# An antibody Fv against a bacterial DUF6314 protein

A tryptophan in a target loop stood out at this site, touched by both antibody chains. The target was a bacterial DUF6314 domain-containing protein. All structures and changes in binding came from computation, not experiment.

Target: MFDLWQELQKINHYHYQSQPGANSVMGWAGAGSGDVTCELDDQQTLYFKEAGQFTLQQNGYTVDTQNEFIWQRLNEHQIKLLHSRFGRNNAVELFVLSYHAETQQWISDAAHVCADDLYSSTVQWQDNAVEFSWTITGPRKQENLHYRYTR

Starting Fv: VH: QVQLQESGPGLVKPSETLSLTCTVSGYFINSGYAWGWIRQPPGKGLEWIGSIDASGKTYYNPSLKTRVTISVDTSKNQFSLKLSSVTAADTAVYYCARVHEESPITVQIYNRRLDIWGQGTMVTVSS VL: QSALTQPPSASGSPGQSVTISCTGTSSNIGLGNYVSWYQQHPGKAPKLMIYEASERPSGVPDRFSGSKSGNTASLTVSGLQAEDEADYYCSSTTINNVLVFGGGTKLTVL

Here is the predicted structure of the unmutated complex.
Amino acid sequence: MFDLWQELQKINHYHYQSQPGANSVMGWAGAGSGDVTCELDDQQTLYFKEAGQFTLQQNGYTVDTQNEFIWQRLNEHQIKLLHSRFGRNNAVELFVLSYHAETQQWISDAAHVCADDLYSSTVQWQDNAVEFSWTITGPRKQENLHYRYTR
Amino acid sequence: QVQLQESGPGLVKPSETLSLTCTVSGYFINSGYAWGWIRQPPGKGLEWIGSIDASGKTYYNPSLKTRVTISVDTSKNQFSLKLSSVTAADTAVYYCARVHEESPITVQIYNRRLDIWGQGTMVTVSS
Amino acid sequence: QSALTQPPSASGSPGQSVTISCTGTSSNIGLGNYVSWYQQHPGKAPKLMIYEASERPSGVPDRFSGSKSGNTASLTVSGLQAEDEADYYCSSTTINNVLVFGGGTKLTVL
Repeated sequence: MFDLWQELQKINHYHYQSQPGANSVMGWAGAGSGDVTCELDDQQTLYFKEAGQFTLQQNGYTVDTQNEFIWQRLNEHQIKLLHSRFGRNNAVELFVLSYHAETQQWISDAAHVCADDLYSSTVQWQDNAVEFSWTITGPRKQENLHYRYTR
Repeated sequence: QVQLQESGPGLVKPSETLSLTCTVSGYFINSGYAWGWIRQPPGKGLEWIGSIDASGKTYYNPSLKTRVTISVDTSKNQFSLKLSSVTAADTAVYYCARVHEESPITVQIYNRRLDIWGQGTMVTVSS
Repeated sequence: QSALTQPPSASGSPGQSVTISCTGTSSNIGLGNYVSWYQQHPGKAPKLMIYEASERPSGVPDRFSGSKSGNTASLTVSGLQAEDEADYYCSSTTINNVLVFGGGTKLTVL
């Protein structure tokens, strides 16, 4: 059984690819990578601090990046993902993932609406990594993201 | 209905610290917007100084970074600018502004716009 | 030297259209960076006229329009009126999170 909560606590590195849709006015095509620092609070909240670099596909330009996700265990089969964009006390809820035993995947419950943006995602275990794919669709944007989290 | 008003001394001596406050009315400063400072030397164009976002993170113009501090006082619904070691080149009209920021969640490269501006306050650096 | 290049001046007669260009690089316009335009009358604070390259805030007349192609953004003012005489600035945020302004364009209504 793929225990996402347990595997997330062991992650030390991230790599992702971002490919905005052809008509998106937002987003950056390229790849990011770096270190993950995990901080567990109250046994049900995991702060996922990401620090590294992002390289633009078009011209190879590289920028330093920092990010923080918040994973919150709701129960054995549901984990909520939030972002601390406005600080930890004003975390933005992105979606809730539910475990599907038949596919061994964690899948977002119904497309989540944050303001006018729709979020959906799938998380699976593949090749000794947590594979995390998501799509963000809004009035003026289309983001396609593929993360690979490793130990 | 949302209004921003700059306040502070209009005259600052060279080598001293320029200190300005922006009072926000009609809106809570600790909401989701960022807050910024822009300046305009007499007869010249606009220059970004920096901003502070809702998480308290600051973004400064690299040319000013070593001399700039932007901070928020939520109890007074104000944010402030301190610019140290001023010279005559720092003489300008100083504006505060509300900053709308948008970025992809995974890459914090911001698209910013300044949707509400203060009236501006002239600061002269002269002995 | 501004990171974004605008013509220093532009002019048109009442009722005509004028287009003001804002040219940058891939790092500040060409990669999907949002471009904003500000109008500034003498002695006044700038006012946001266009954001996200082509969107108008509430209260801005529809004779103001914006577009972007490649590394160039454009502001078009149609049906020119005397009150449109002002300085116009474009802005964007670079991929290094630095907000930059163009040098400004003085628009004269003849």

Numbering runs sequentially along each chain. Antibody residues are marked heavy or light, and unmarked residues are the target's.

Heavy Pro104, Val107 and Ile109 and light Leu31 and Ile95 surrounded that tryptophan, Trp28. The tip of CDR-H3 lay against the target's strands, its backbone hydrogen-bonded to Tyr16, Asn67 and His83. Each round mutated the working design, the best so far, and was compared with it.

## Round 1: heavy G32F

Heavy Gly32 in CDR-H1, which grazed Phe86, became phenylalanine. Predicted affinity was about the same, and glycine stayed. The ring packed against Phe86, but hydrogen bonds to Arg85 and Asn67 disappeared elsewhere, perhaps cancelling any gain.

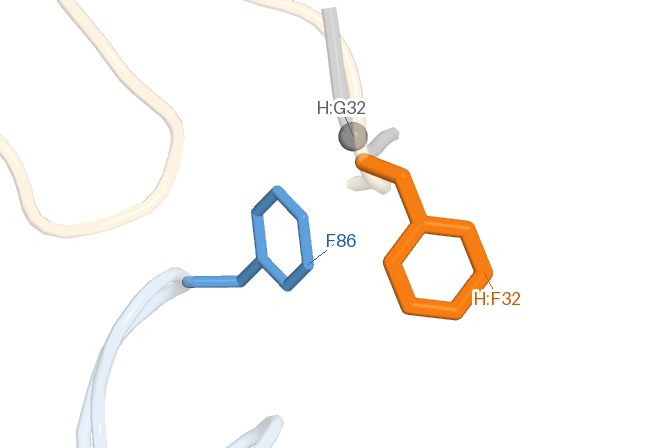
Heavy G32F beside Phe86, with the old residue gray, the new one orange and the target blue. Each close-up shows one of several predicted models, with close polar atoms joined by dashes; the discussion ignores those that don't recur across predictions.

## Round 2: heavy I109L and light Y34I

Leucine replaced heavy Ile109, which touched Trp28 and Val63, and isoleucine replaced light Tyr34 in CDR-L1, which touched Val25 and Met26. Predicted affinity hardly moved, and neither was kept. Leucine preserved both contacts, as suits a similar hydrophobic group, while isoleucine only brushed Val25.

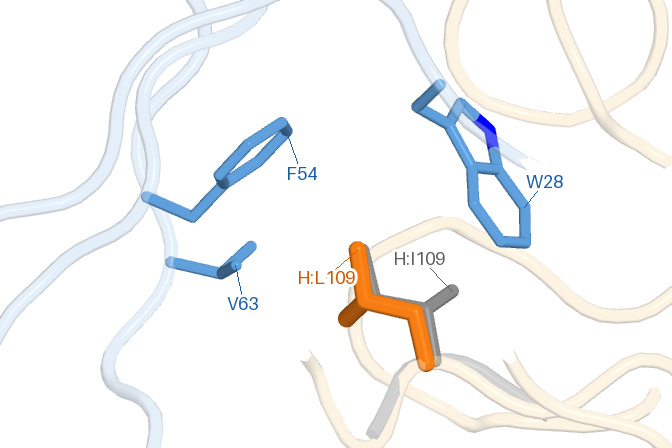
Heavy I109L with Trp28, Phe54 and Val63.

## Round 3: heavy S103Q

Heavy Ser103 in CDR-H3, linked to Arg85 by a backbone hydrogen bond, became glutamine. The variant was less likely to bind, by the model, and was dropped. It had no reliable pose, so crowding by the longer side chain is only a guess.

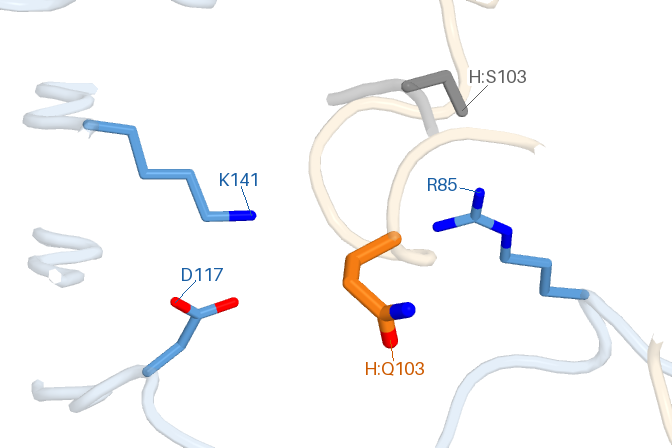
Heavy S103Q laid onto the earlier pose, near Arg85, Asp117 and Lys141.

## Round 4: heavy G32W

Tryptophan replaced heavy Gly32 at the edge of Phe86. Predicted affinity was lower, so glycine remained. The variant could not be placed with confidence. Since phenylalanine had been tolerated, the larger double ring may have exceeded the available room.

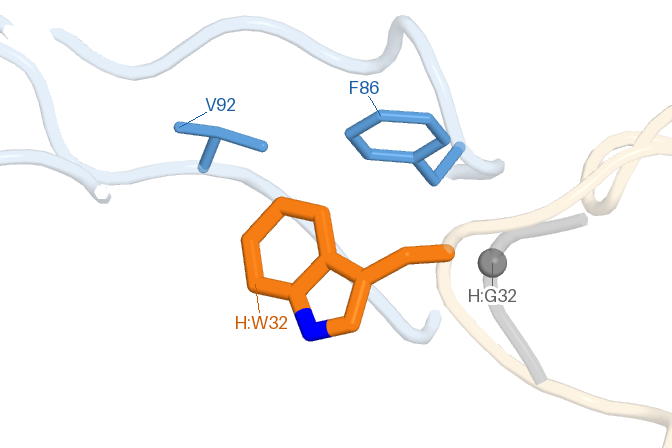
Heavy G32W with Phe86 and Val92.

## Round 5: light G30L

Light Gly30 in CDR-L1, which had no consistent target contact, became leucine. Predicted affinity was higher, and this became the working design. Leucine packed on Trp28, as light Tyr34 now did, and light Asn33 hydrogen-bonded to the Val25 backbone. Better coverage of this loop probably outweighed the losses, including the salt bridge from heavy Glu102 to Lys141.

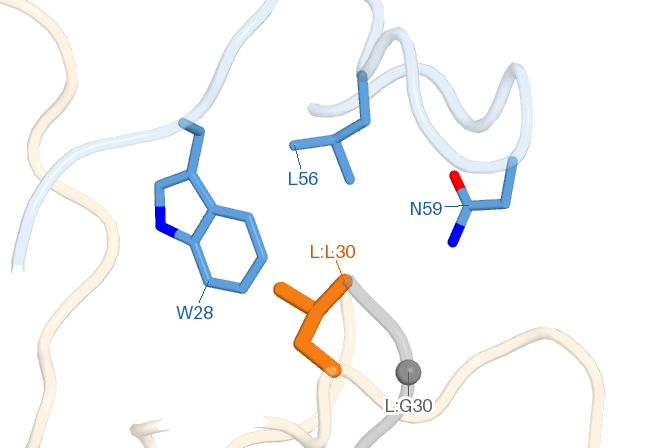
Light G30L with Trp28, Leu56 and Asn59, the old binder laid onto the new pose.

## Round 6: light Y34M

Methionine replaced light Tyr34, which both packed against and hydrogen-bonded to Trp28. The model found binding about equally likely, and tyrosine stayed. Methionine kept the packing without the hydrogen bond, and the return of the Lys141 salt bridge may have compensated.

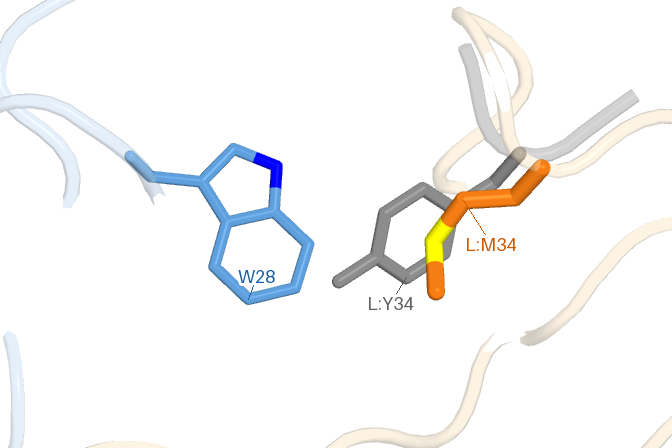
Light Y34M beside Trp28.

## Round 7: light L30I and I95D

Light Leu30, resting on Trp28, became isoleucine, while light Ile95 in CDR-L3, resting on Tyr61 and Val63, became aspartate. The pair raised predicted affinity and was carried forward. Isoleucine made no lasting contact and aspartate only skimmed Tyr61, though heavy Gln108 gained packing on His83. These contacts do not explain the gain, and neither mutation can be credited alone.

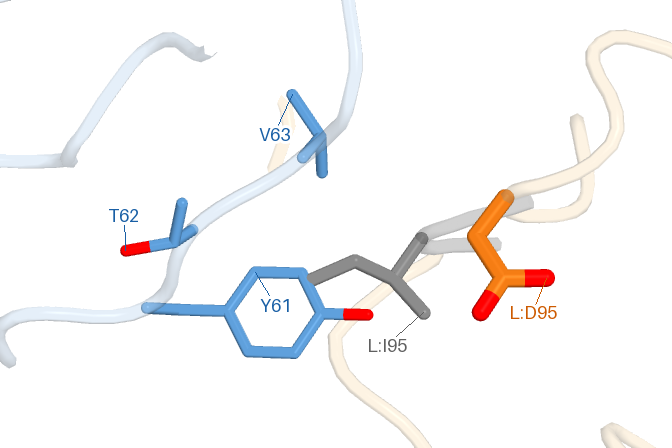
Light I95D with Tyr61, Thr62 and Val63.

## Round 8: heavy S103Q

Glutamine again replaced heavy Ser103, now only in slight contact with Arg85. Predicted affinity was far lower, and serine was retained. Glutamine engaged Arg85 no better, while neighbouring CDR-H3 residues lost contacts with Met26, Trp28 and His83 and gained others. The longer side chain may have shifted the loop.

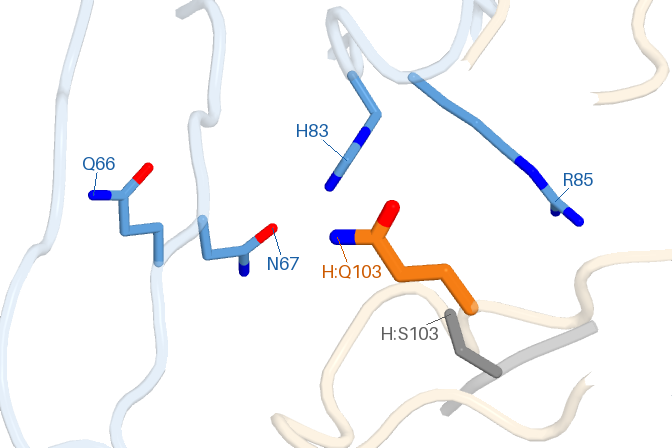
Heavy S103Q with Gln66, Asn67, His83 and Arg85.

## Round 9: heavy S55K and light I30N

Heavy Ser55 in CDR-H2, against Phe86, became lysine, and light Ile30, with no regular partner, became asparagine. By the model, this variant was far less likely to bind, and it was discarded. No dependable pose emerged. Positive charge near Arg85 might have been unfavorable, but either mutation could have been responsible.

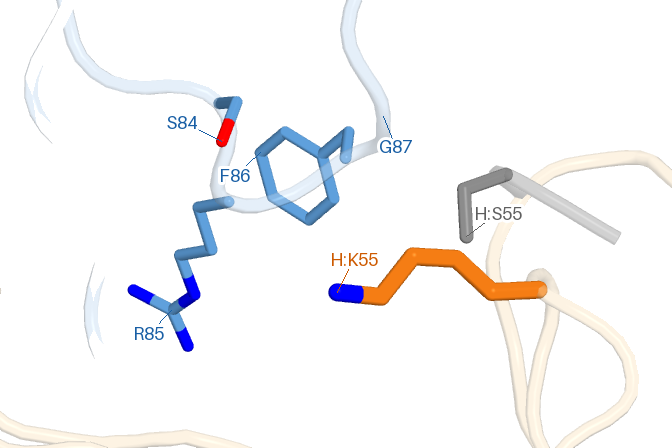
Heavy S55K with Ser84, Arg85, Phe86 and Gly87.

## Round 10: heavy I109N

Heavy Ile109, packed against Trp28 and Val63, became asparagine. Predicted affinity fell steeply, so isoleucine stayed. The pose was uncertain, but a polar amide probably suited this hydrophobic patch poorly, whereas leucine had kept its contacts.

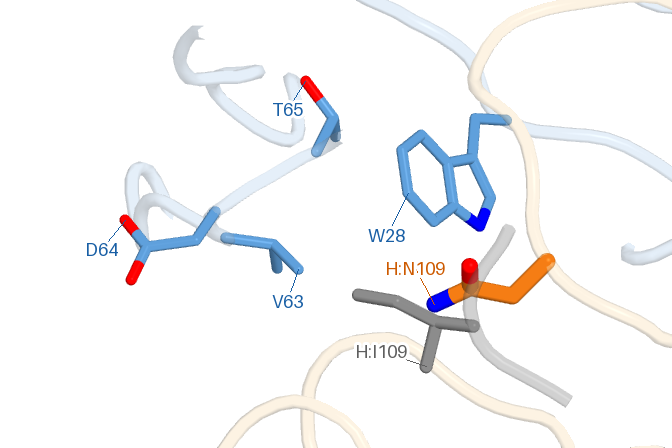
Heavy I109N with Trp28, Val63, Asp64 and Thr65.

## Round 11: heavy S55R and E102F

Arginine replaced heavy Ser55 at Phe86, and phenylalanine replaced heavy Glu102 at Met26. Binding became much less likely in the model, and both were rejected. There was no trustworthy pose to interpret. Positive charge at heavy position 55 was again a suspect, but was never tested alone.

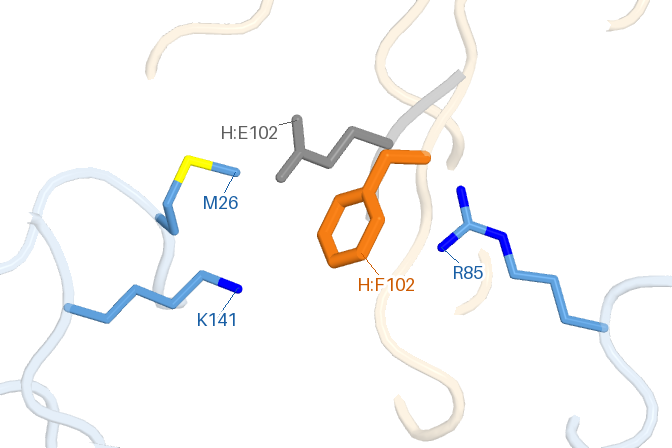
Heavy E102F laid onto the earlier pose, near Met26, Arg85 and Lys141.

## Round 12: heavy G32R

Heavy Gly32, still just brushing Phe86, became arginine. Predicted affinity rose, and the mutation joined the working design. Arginine packed on Phe86, although light Glu55 lost its salt bridge to Arg140. A flexible stem with a charged tip may have covered the ring while staying solvated, though the aromatic alternatives had been tested in an earlier design.

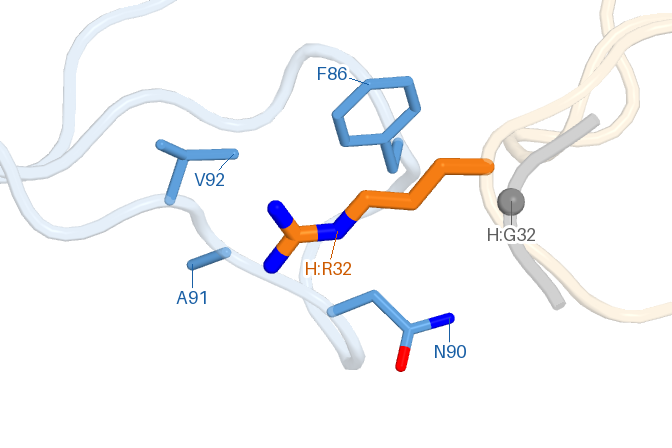
Heavy G32R with Phe86, Asn90, Ala91 and Val92.

## Round 13: heavy S55E

Glutamate replaced heavy Ser55 against Phe86. The result was lower predicted affinity, and serine stayed. Glutamate touched Gly87 instead, and heavy Arg32 and Ala54 lost Phe86 while heavy Ser31 picked it up. With either charge appearing in poorer variants, small size may have been what mattered here.

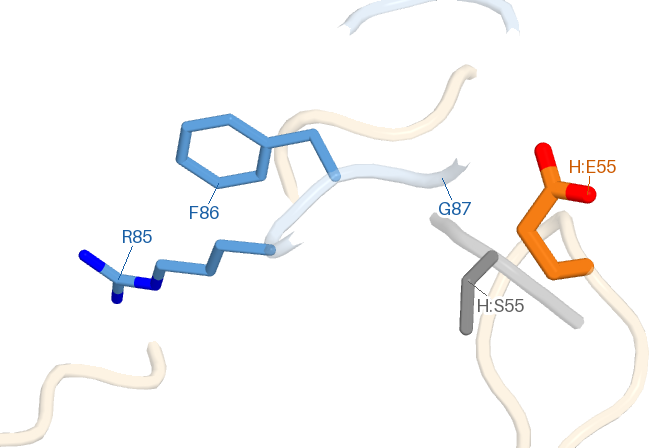
Heavy S55E with Arg85, Phe86 and Gly87.

## Round 14: light Y34M

Light Tyr34, still packed and hydrogen-bonded to Trp28, again became methionine. This time predicted affinity was lower, and tyrosine was kept. As in round 6, packing survived, the hydrogen bond vanished and the Lys141 salt bridge returned. The hydrogen bond may have mattered more without light Leu30 on Trp28.

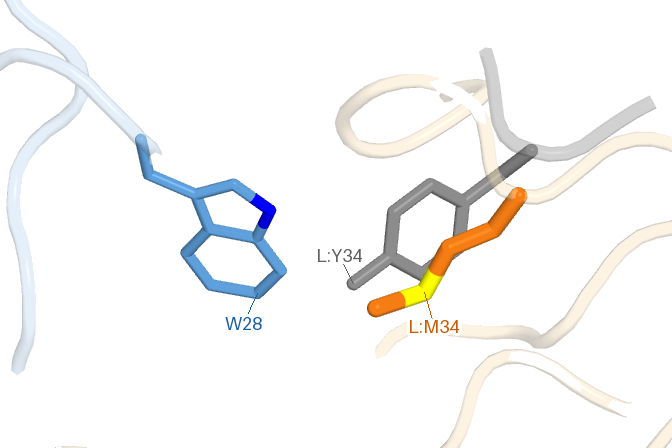
Light Y34M next to Trp28.

## Round 15: heavy R32I

Isoleucine replaced heavy Arg32 on Phe86. The model made this variant less likely to bind, so arginine remained. Isoleucine also packed on Phe86, leaving the drop unexplained by contacts. Arginine's reach or charge may have contributed.

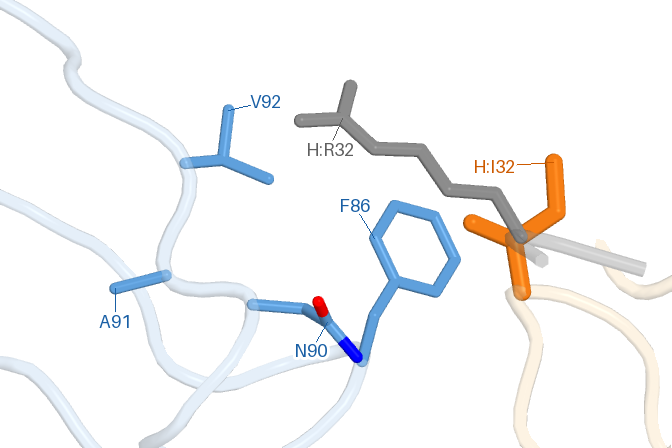
Heavy R32I with Phe86, Asn90, Ala91 and Val92.

## Round 16: light I30L and Y34M

Light Ile30, without a stable contact, returned to leucine, and light Tyr34, on Trp28, became methionine. Predicted affinity dropped, and neither was adopted. Leucine did not regain Trp28, and methionine packed without hydrogen-bonding. Light Glu55 recovered its Arg140 salt bridge, but the outcome resembled round 14, pointing to the loss of tyrosine.

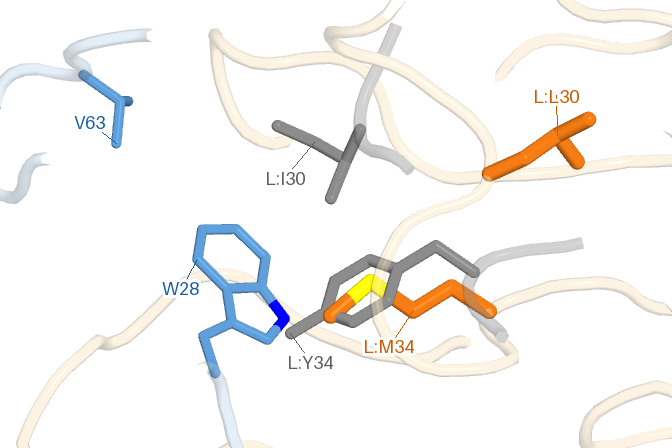
Light Y34M and I30L with Trp28 and Val63.

## Round 17: heavy I105Y and T106D

Heavy Ile105, against His83, Leu94 and Trp134, became tyrosine. Heavy Thr106, hydrogen-bonded to Tyr16 and packed on it, Leu145 and Tyr147, became aspartate. Predicted affinity was lower, and the pair was set aside. Tyrosine kept the old contacts and added Arg85 and Tyr119, while aspartate lost Tyr16 and Tyr147 and made a backbone hydrogen bond to Asn67. Charge in this aromatic patch was the likelier cause, though it was not isolated.

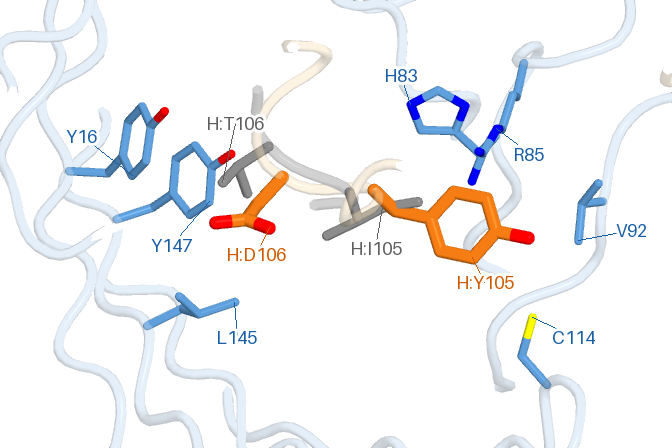
Heavy I105Y and T106D with target residues including Tyr16, His83, Arg85, Leu145 and Tyr147.

## The final design

The best design came from round 12 and carried heavy G32R, light G30I and light I95D. Its predicted affinity was far higher than the starting Fv's, with moderate confidence in the modelled interface. In that structure, light Asp95 packed against and hydrogen-bonded to Tyr61.

Final Fv: VH: QVQLQESGPGLVKPSETLSLTCTVSGYFINSRYAWGWIRQPPGKGLEWIGSIDASGKTYYNPSLKTRVTISVDTSKNQFSLKLSSVTAADTAVYYCARVHEESPITVQIYNRRLDIWGQGTMVTVSS VL: QSALTQPPSASGSPGQSVTISCTGTSSNIILGNYVSWYQQHPGKAPKLMIYEASERPSGVPDRFSGSKSGNTASLTVSGLQAEDEADYYCSSTTDNNVLVFGGGTKLTVL

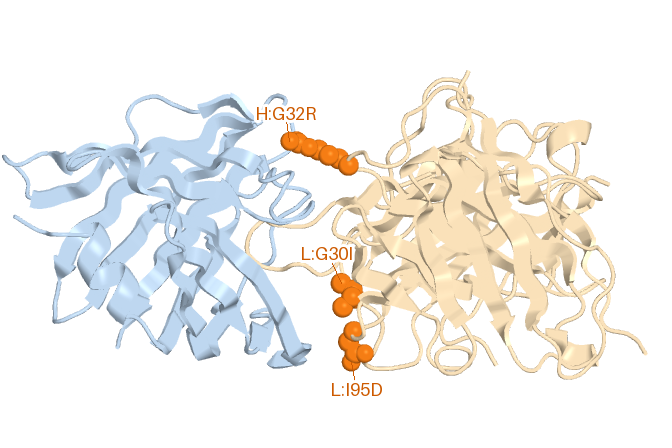
The final complex, with the target pale blue, the binder pale orange and the mutated side chains as orange spheres.

## What this target wants

The predictions favored a largely hydrophobic CDR-H3 tip held by backbone hydrogen bonds. Heavy Ile105 lay on His83, Leu94 and Trp134, small uncharged heavy Thr106 met Tyr16, and heavy Pro104, Val107 and Ile109 covered Trp28. Light Tyr34 added both packing and a hydrogen bond to that tryptophan. Light Ile30 and Asp95 were favored as a pair, for unclear reasons.

Around Phe86, the model preferred long, flexible arginine at heavy position 32 and small serine at heavy 55. Acidic heavy Glu101 and light Glu52 paired with Arg85 and Arg140, respectively, though neither was varied.

The predictions argued most strongly against glutamine at heavy 103 and asparagine at heavy 109, and against both pairs that put a positive charge at heavy 55. They also disfavored glutamate there, tryptophan or isoleucine at heavy 32, heavy I105Y with T106D and, in the final design, methionine at light 34.